User: The target is a putative endonuclease from Gammaproteobacteria.

Target sequence: MTEKTAAQWSVYLIRTASNQLYCGVTTDVERRFSEHQNSKKGAKFLKGKGPLALAWSEPVGDKKTAMRLEYKIKQLSKAQKESIVNKTLQINALL

Starting nanobody, numbered sequentially: DVQLVESGGGLVQPGGSLRLSCAASESISSWFQGAWYRQGPGEQRELVAVIFRSGKIAYADSVKGRFTISRDNAKNMVYLLMSNLRPEDTAVYYCNRASGGPWGQGTQVTVSS

Folding the sequences together gives this model.
């Protein structure tokens, strides 16, 4: 019996035109970004804040880990989120 | 290692035009996005234009109607055509696939009479 393959979850940061960093999680970063950029399925927070760019993303494993990291990252200061983007803060440190 | 080389900058009078080029050391056909950023004196680097693999494009409000981004996957290039330049466009211009680096040295654009 083939074991169910758990979806690979990623955590990501999106940069807005006003230089804000929005954190989310998904199993497909490119699809989720396109939803934010181009469709009603995107987050309300991001509507009207274009141009948007994908600033950073990282696969993190299962959904539980991704949600824990999202919670932690959303509590960080802007400067700390920028440190994730420029890779001077590794997200494993938040676990 | 991704290496990025920006070129095409220079000194130009207000109202003038420049075409910036970005050469990447890797194939850009797999890039989700290609973007131009700029950083003026004492300012944070800001997103100017972005072109996605899908062909969709977005611009900062300050440059809409004056700048055109394009990408040529076959030539491994991203371009920024700048027209009707103003002193406020003076900055070092950078291309990148993401906003966190690595960054090239950039190309200086100076708009002055």
């Amino acid at each position: 019996m083939t074991e169910k393959t758990a979806a690979q979850w990623s955590v990501y940061l999106i940069r807005t035109a006003s230089n804000q960093l929005y954190c989310g999680v998904t199993t497909d970063v490119e699809r989720r970004f396109s939803e934010h950029q181009n469709s009603k399925k995107g987050a309300k927070f991001l509507k009207g804040k274009g141009p948007l760019a994908l600033a950073w993303s990282e696969p993190v494993g299962d959904k539980k880990t991704a949600m824990r990291l999202e919670y932690k990252i959303k509590q960080l200061s802007k400067a700390q989120k920028e440190s994730i983007v420029n890779k001077t803060l590794q997200i494993n440190a938040l676990l | 290692d991704v290496q990025l080389v920006e070129s095409g900058g220079g000194l130009v009078q207000p109202g003038g035009s420049l075409r910036l080029s970005c050469a990447a050391s890797e194939s850009i056909s797999s890039w989700f996005q290609g973007a131009w950023y700029r950083q003026g004196p004492g300012e944070q680097r800001e997103l100017v234009a972005v072109i996605f693999r899908s062909g969709k494009i977005a611009y900062a409000d300050s440059v809409k109607g004056r700048f055109t981004i394009s990408r040529d996957n076959a030539k491994n290039m991203v371009y920024l055509l700048m027209s009707n330049l103003r002193p406020e466009d003076t900055a070092v211009y950078y291309c990148n696939r993401a906003s966190g680096g690595p960054w090239g040295q950039g190309t200086q654009v100076t708009v002055s009479s």

All structures and binding changes here come from a model's predictions, not from measurements.

The first mutant is F32I+A58Y. The binder's Phe32, in CDR1, packs against target Glu30, Phe33 and Leu54, and its Ala58, in CDR2, against Pro51. What happens?

Expert: Predicted binding is weaker. The binder shifts, with Ile32 meeting target Leu54 and Ser57, and Tyr58 reaching Ser34, Gln37 and Asn38. Binder Arg53 loses its salt bridge to target Glu30, which may outweigh the gains.

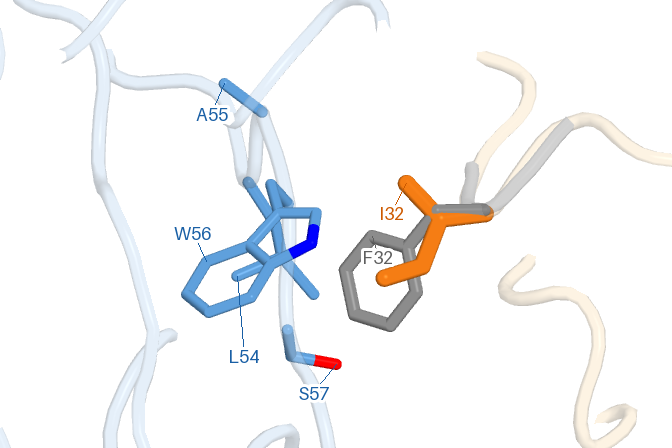
F32I beside target Leu54 and Ser57, with the old side chain gray, the new one orange and target residues blue. These views use one predicted model apiece and draw its polar contacts as dashes; the discussion ignores those that don't recur across predictions.

User: What about F32Y+V50I+A58P? Besides those two positions, it changes CDR2's Val50, which grazes target Leu52.

Expert: The predicted effect is strongly negative, and the model finds no reliable binding arrangement. Proline might distort the binder's backbone, but the cause is unresolved.

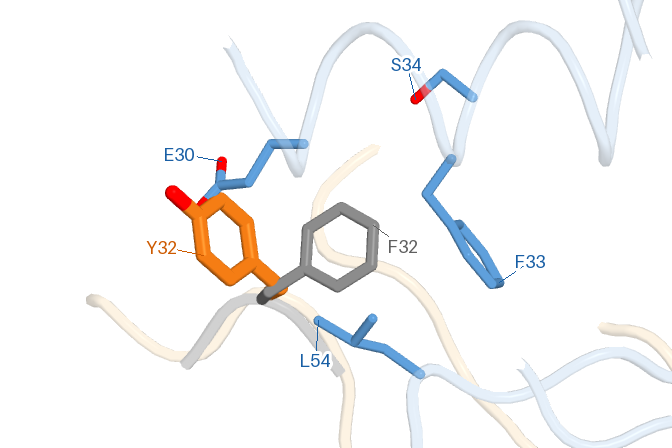
F32Y near target Glu30, Phe33 and Leu54.

User: And Q33F+S99N? Binder Gln33, in CDR1, packs against target Ala53 and Leu54 and hydrogen-bonds to Leu54's backbone. Ser99, in CDR3, hydrogen-bonds to target Arg15.

Expert: Predicted binding is much weaker, with no dependable placement. Phenylalanine's side chain cannot make glutamine's hydrogen bond, a plausible cost, though both edits could contribute.

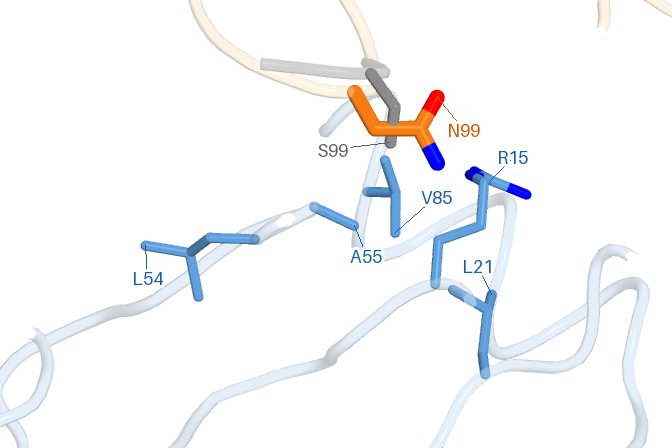
S99N near target Arg15 and Ala55.

User: How does F32Y+F52N fare? Like Phe32, the binder's Phe52, in CDR2, leans on a target helix, at Phe33 and Gln37.

Expert: Predicted binding is about the same. Tyr32 keeps the old ring's partners, while Asn52 makes no lasting contact. Binder Gln33 and Leu47 pick up contacts, perhaps compensating. The starting design remains the running best.

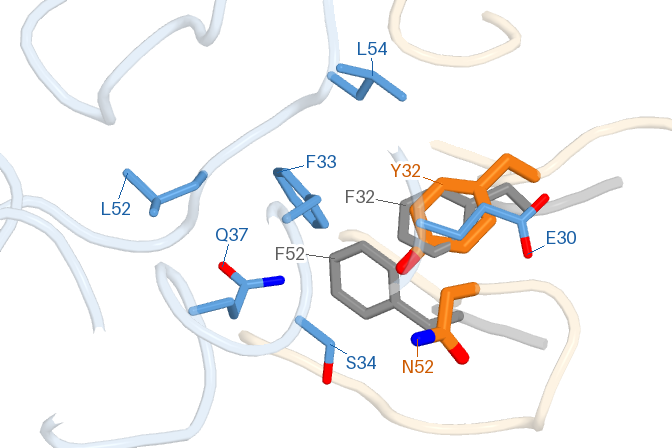
F32Y+F52N with target Glu30, Phe33, Gln37 and Leu54.

User: What of V50L+K56R? In CDR2, Val50 brushes target Leu52 and Lys56 rests against Asn38.

Expert: The pair is expected to hurt. Both edits are conservative, yet the binder's position becomes uncertain, leaving no contacts to explain why.

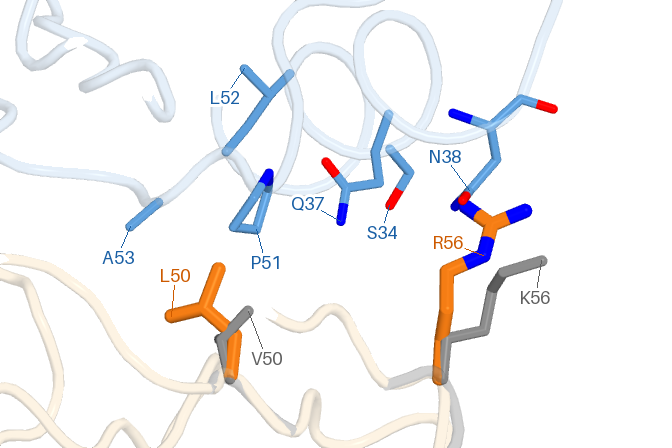
V50L+K56R near target Asn38, Pro51 and Leu52.

User: Next is Y59W+S99V. CDR2's Tyr59 only skims target Pro51, and Ser99 bonds to Arg15.

Expert: The predicted effect is strongly negative, without a trustworthy complex. Valine lacks serine's hydrogen-bonding hydroxyl, though the bulky tryptophan could also be responsible.

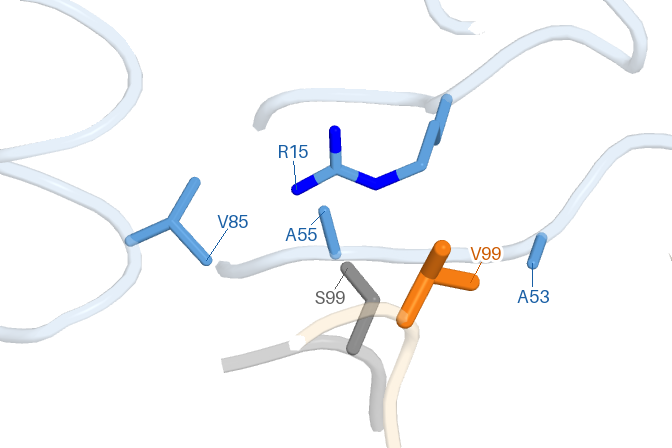
S99V near target Arg15 and Ala55.

User: And A98E+S99N? CDR3's Ala98 lightly touches target Leu54 and Ala55, next to Ser99's bond with Arg15.

Expert: Predicted binding is stronger, making this the running best. Glu98 packs against target Leu54. Asn99 leaves Arg15, packs against Trp56 and hydrogen-bonds with the backbones of Ala55 and Ser57 and with Lys87. Binder Asp1 also forms a salt bridge with Lys87. CDR3 seems to gain by gripping the target strand, though neither edit can be credited alone.

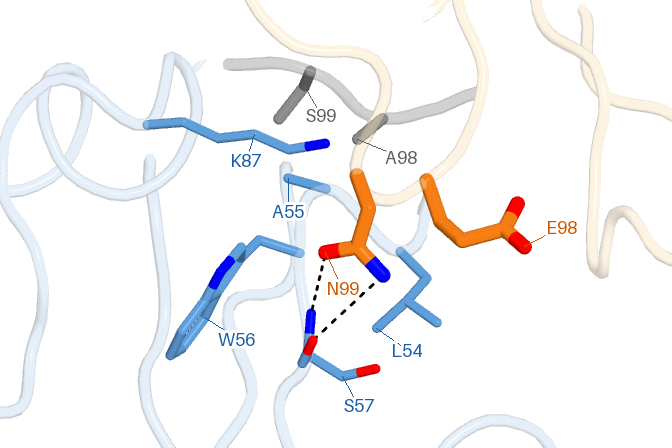
A98E+S99N along target Leu54, Ala55, Trp56, Ser57 and Lys87.

User: On that design, what does Q33F+F52A do? Binder Gln33 holds target Ala53 and Leu54, and Phe52 covers Phe33 and Gln37.

Expert: It is expected to hurt badly, and no convincing complex emerges. Giving up a hydrogen bond and helix packing together may be too much.

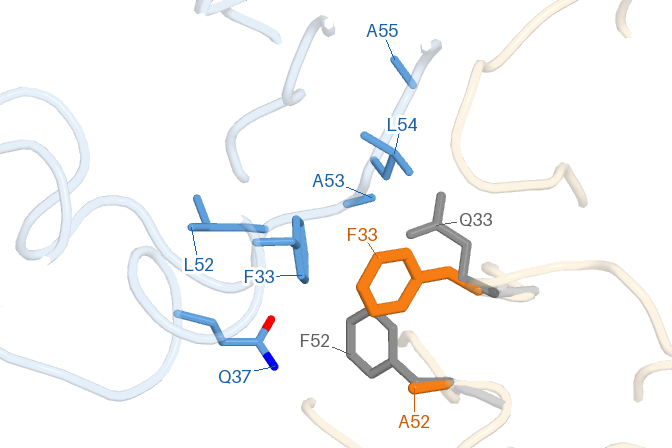
Q33F+F52A near target Phe33, Gln37 and Leu54.

User: What about F32I+Q33F+A58Y? Binder Phe32 spans target Glu30, Phe33 and Leu54, Gln33 bonds to Leu54, and Ala58 touches Pro51.

Expert: Predicted binding is far weaker, with the placement unresolved. Suspicion grows around Q33F, although the other two edits were also unfavorable together earlier.

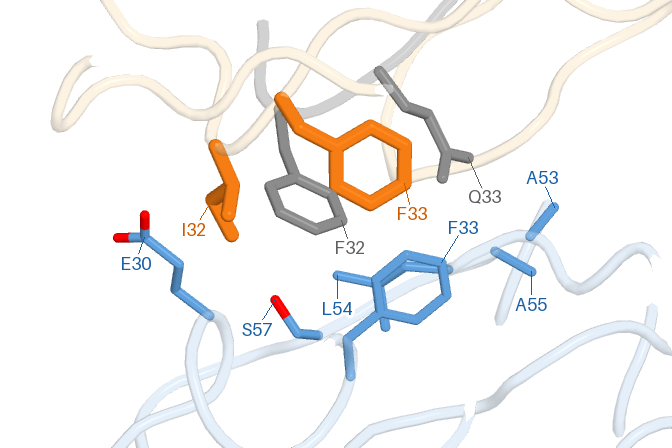
F32I+Q33F near target Glu30, Phe33 and Leu54.

User: And F32I+F52L+A58Y? This replaces both binder rings that lie against target Phe33, plus the alanine beside Pro51.

Expert: The predicted effect is positive, so this becomes the running best. The binder shifts: Ile32 packs against target Val29, Glu30 and Leu54, Leu52 against Glu30 and Phe33, and Tyr58 against Gln37. Binder Arg53 and Ser54 gain hydrogen bonds to Glu30. Smaller hydrophobic side chains may let CDR2 settle against the helix. F32I+A58Y was unfavorable in the starting design, so the difference could lie in Leu52, the changed CDR3, or both.

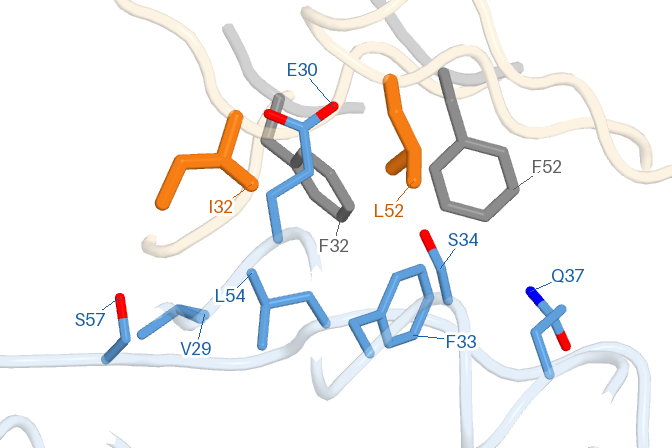
F32I+F52L against target Val29, Glu30, Phe33 and Leu54.

User: From there, how does Q33F+G34A+G101N do? Binder Gln33 still bonds to target Leu54, while Gly34 in CDR1 and Gly101 in CDR3 have no stable partners.

Expert: Predicted binding is much weaker. The new phenylalanine packs against target Phe33, Ala53 and Leu54, Asn101 reaches Asn86 and Lys87, and Ala34 stays unengaged. But the bond to Leu54's backbone disappears, as do the binder's Ile32 contact with Leu54 and Arg53 backbone bond to Glu30. The added packing apparently cannot compensate.

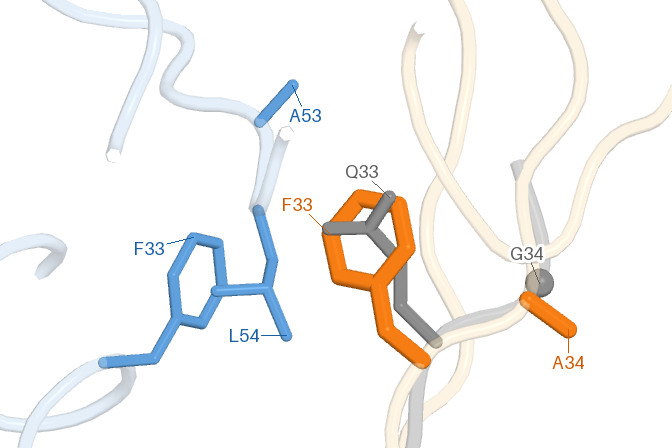
Q33F+G34A beside target Phe33, Ala53 and Leu54.

User: What about just Q33F+G34A, changing that bonded glutamine and its idle neighbor?

Expert: The predicted effect is again strongly negative, now without a reliable arrangement. The drop therefore does not require G101N.

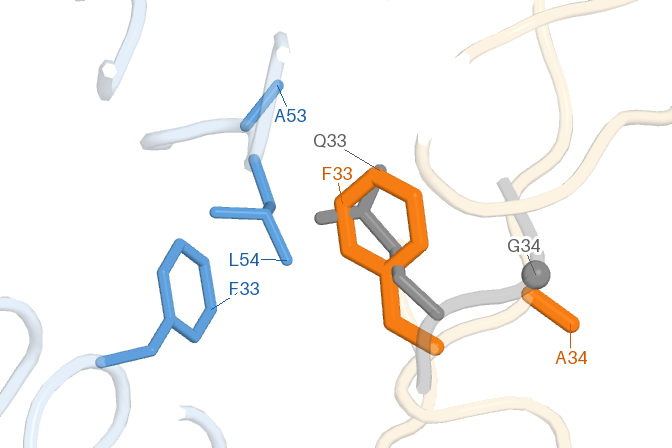
Q33F+G34A near target Phe33, Ala53 and Leu54.

User: And Q33F+G101N, pairing the glutamine edit with the unengaged CDR3 glycine?

Expert: This too is expected to hurt badly. The ring packs as in the triple mutant and Asn101 bonds to target Asn86 and Lys87, but the same contacts vanish. Q33F, the shared edit, is the likeliest cause.

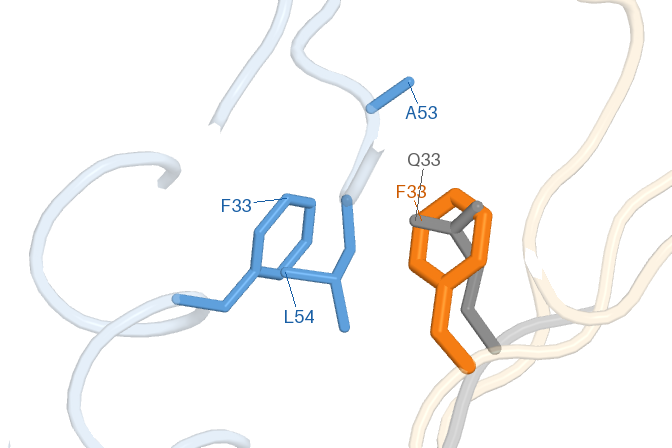
Q33F against target Phe33, Ala53 and Leu54.

User: What does Q33E+Y58H+E98R do? Binder Gln33 and Glu98 both touch target Leu54, and Tyr58 lies against Gln37.

Expert: Predicted binding is far weaker, with no credible placement. Glutamate has glutamine's shape but cannot donate a hydrogen bond, which may matter. The charge reversal at 98 and the smaller ring at 58 cloud that reading.

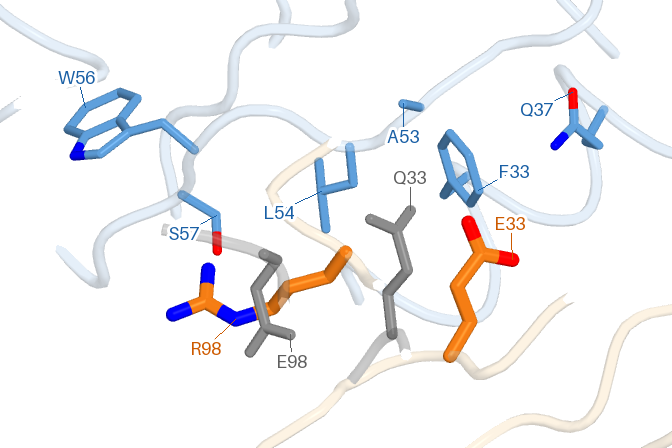
Q33E+E98R near target Ala53, Leu54 and Trp56.

User: How about Q33V+N99W? Binder Gln33 bonds to target Leu54, and Asn99 to Ala55, Ser57 and Lys87.

Expert: The predicted effect is strongly negative, and the complex is uncertain. Both amides that grip the target strand become hydrophobic side chains, probably leaving its backbone short of partners.

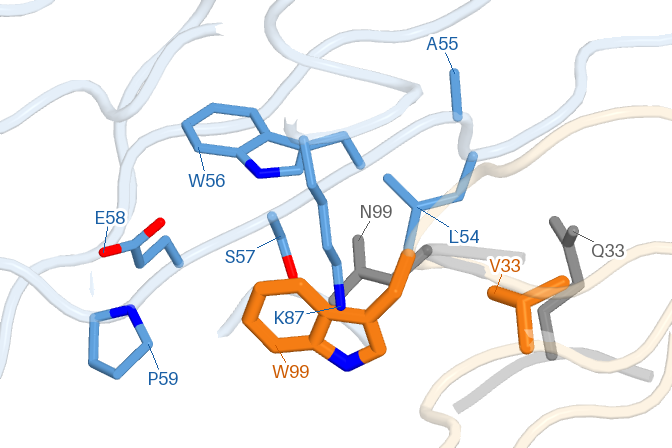
Q33V+N99W near target Leu54, Trp56 and Ser57.

User: And S54D+I57P, both in CDR2? Ser54 hydrogen-bonds to target Glu30, while Ile57 has no regular contact.

Expert: The pair is expected to help and becomes the running best. Neither new residue holds onto the target, and several Glu30 contacts are lost. Elsewhere, binder Ile32 and Gln33 gain packing with target Phe33, and Tyr58 hydrogen-bonds to Asn38. The contacts explain this only partly; proline may stiffen CDR2 in a useful shape.

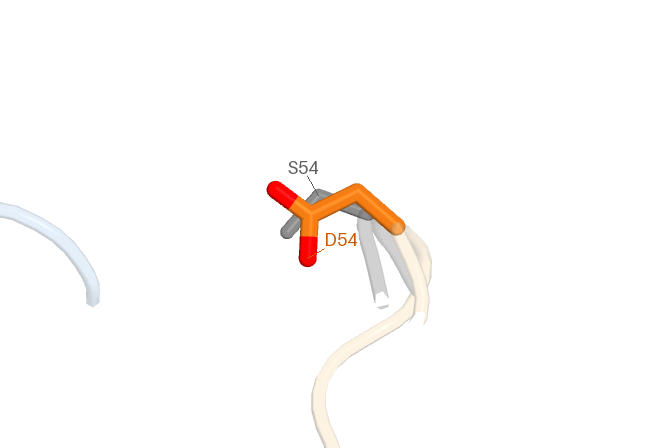
S54D, with no target residue close enough to be drawn.

User: Which design is best overall, and what does this target want?

Expert: The best carries F32I+F52L+S54D+I57P+A58Y+A98E+S99N. Its predicted binding is much stronger than the starting design's, with a confidently modelled interface.

Its sequence is: DVQLVESGGGLVQPGGSLRLSCAASESISSWIQGAWYRQGPGEQRELVAVILRDGKPYYADSVKGRFTISRDNAKNMVYLLMSNLRPEDTAVYYCNRENGGPWGQGTQVTVSS

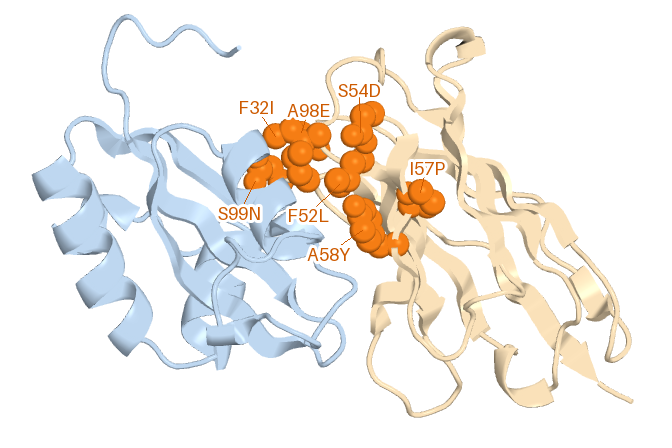
The final complex, with the target pale blue, the binder pale orange and changed side chains as orange spheres.

The predictions favor amides that hydrogen-bond to the target strand's backbone: binder Gln33 at Leu54, and Asn99 at Trp56 and Ser57, with Glu98 packing alongside. Around target Phe33 they favor medium-sized hydrophobic side chains, Ile32 and Leu52, combined with Tyr58, whose ring and hydroxyl suit Gln37 and Asn38. Binder Arg53 supplies a positive charge for target Glu30, and framework Leu47 covers Pro51 through Ala53.

Above all, they argue against replacing binder Gln33, since every mutant that does so has much weaker predicted binding, even when packing increases. Hydrophobic residues at 99 and larger ones at 50 also look unfavorable, although each was tried only alongside other edits.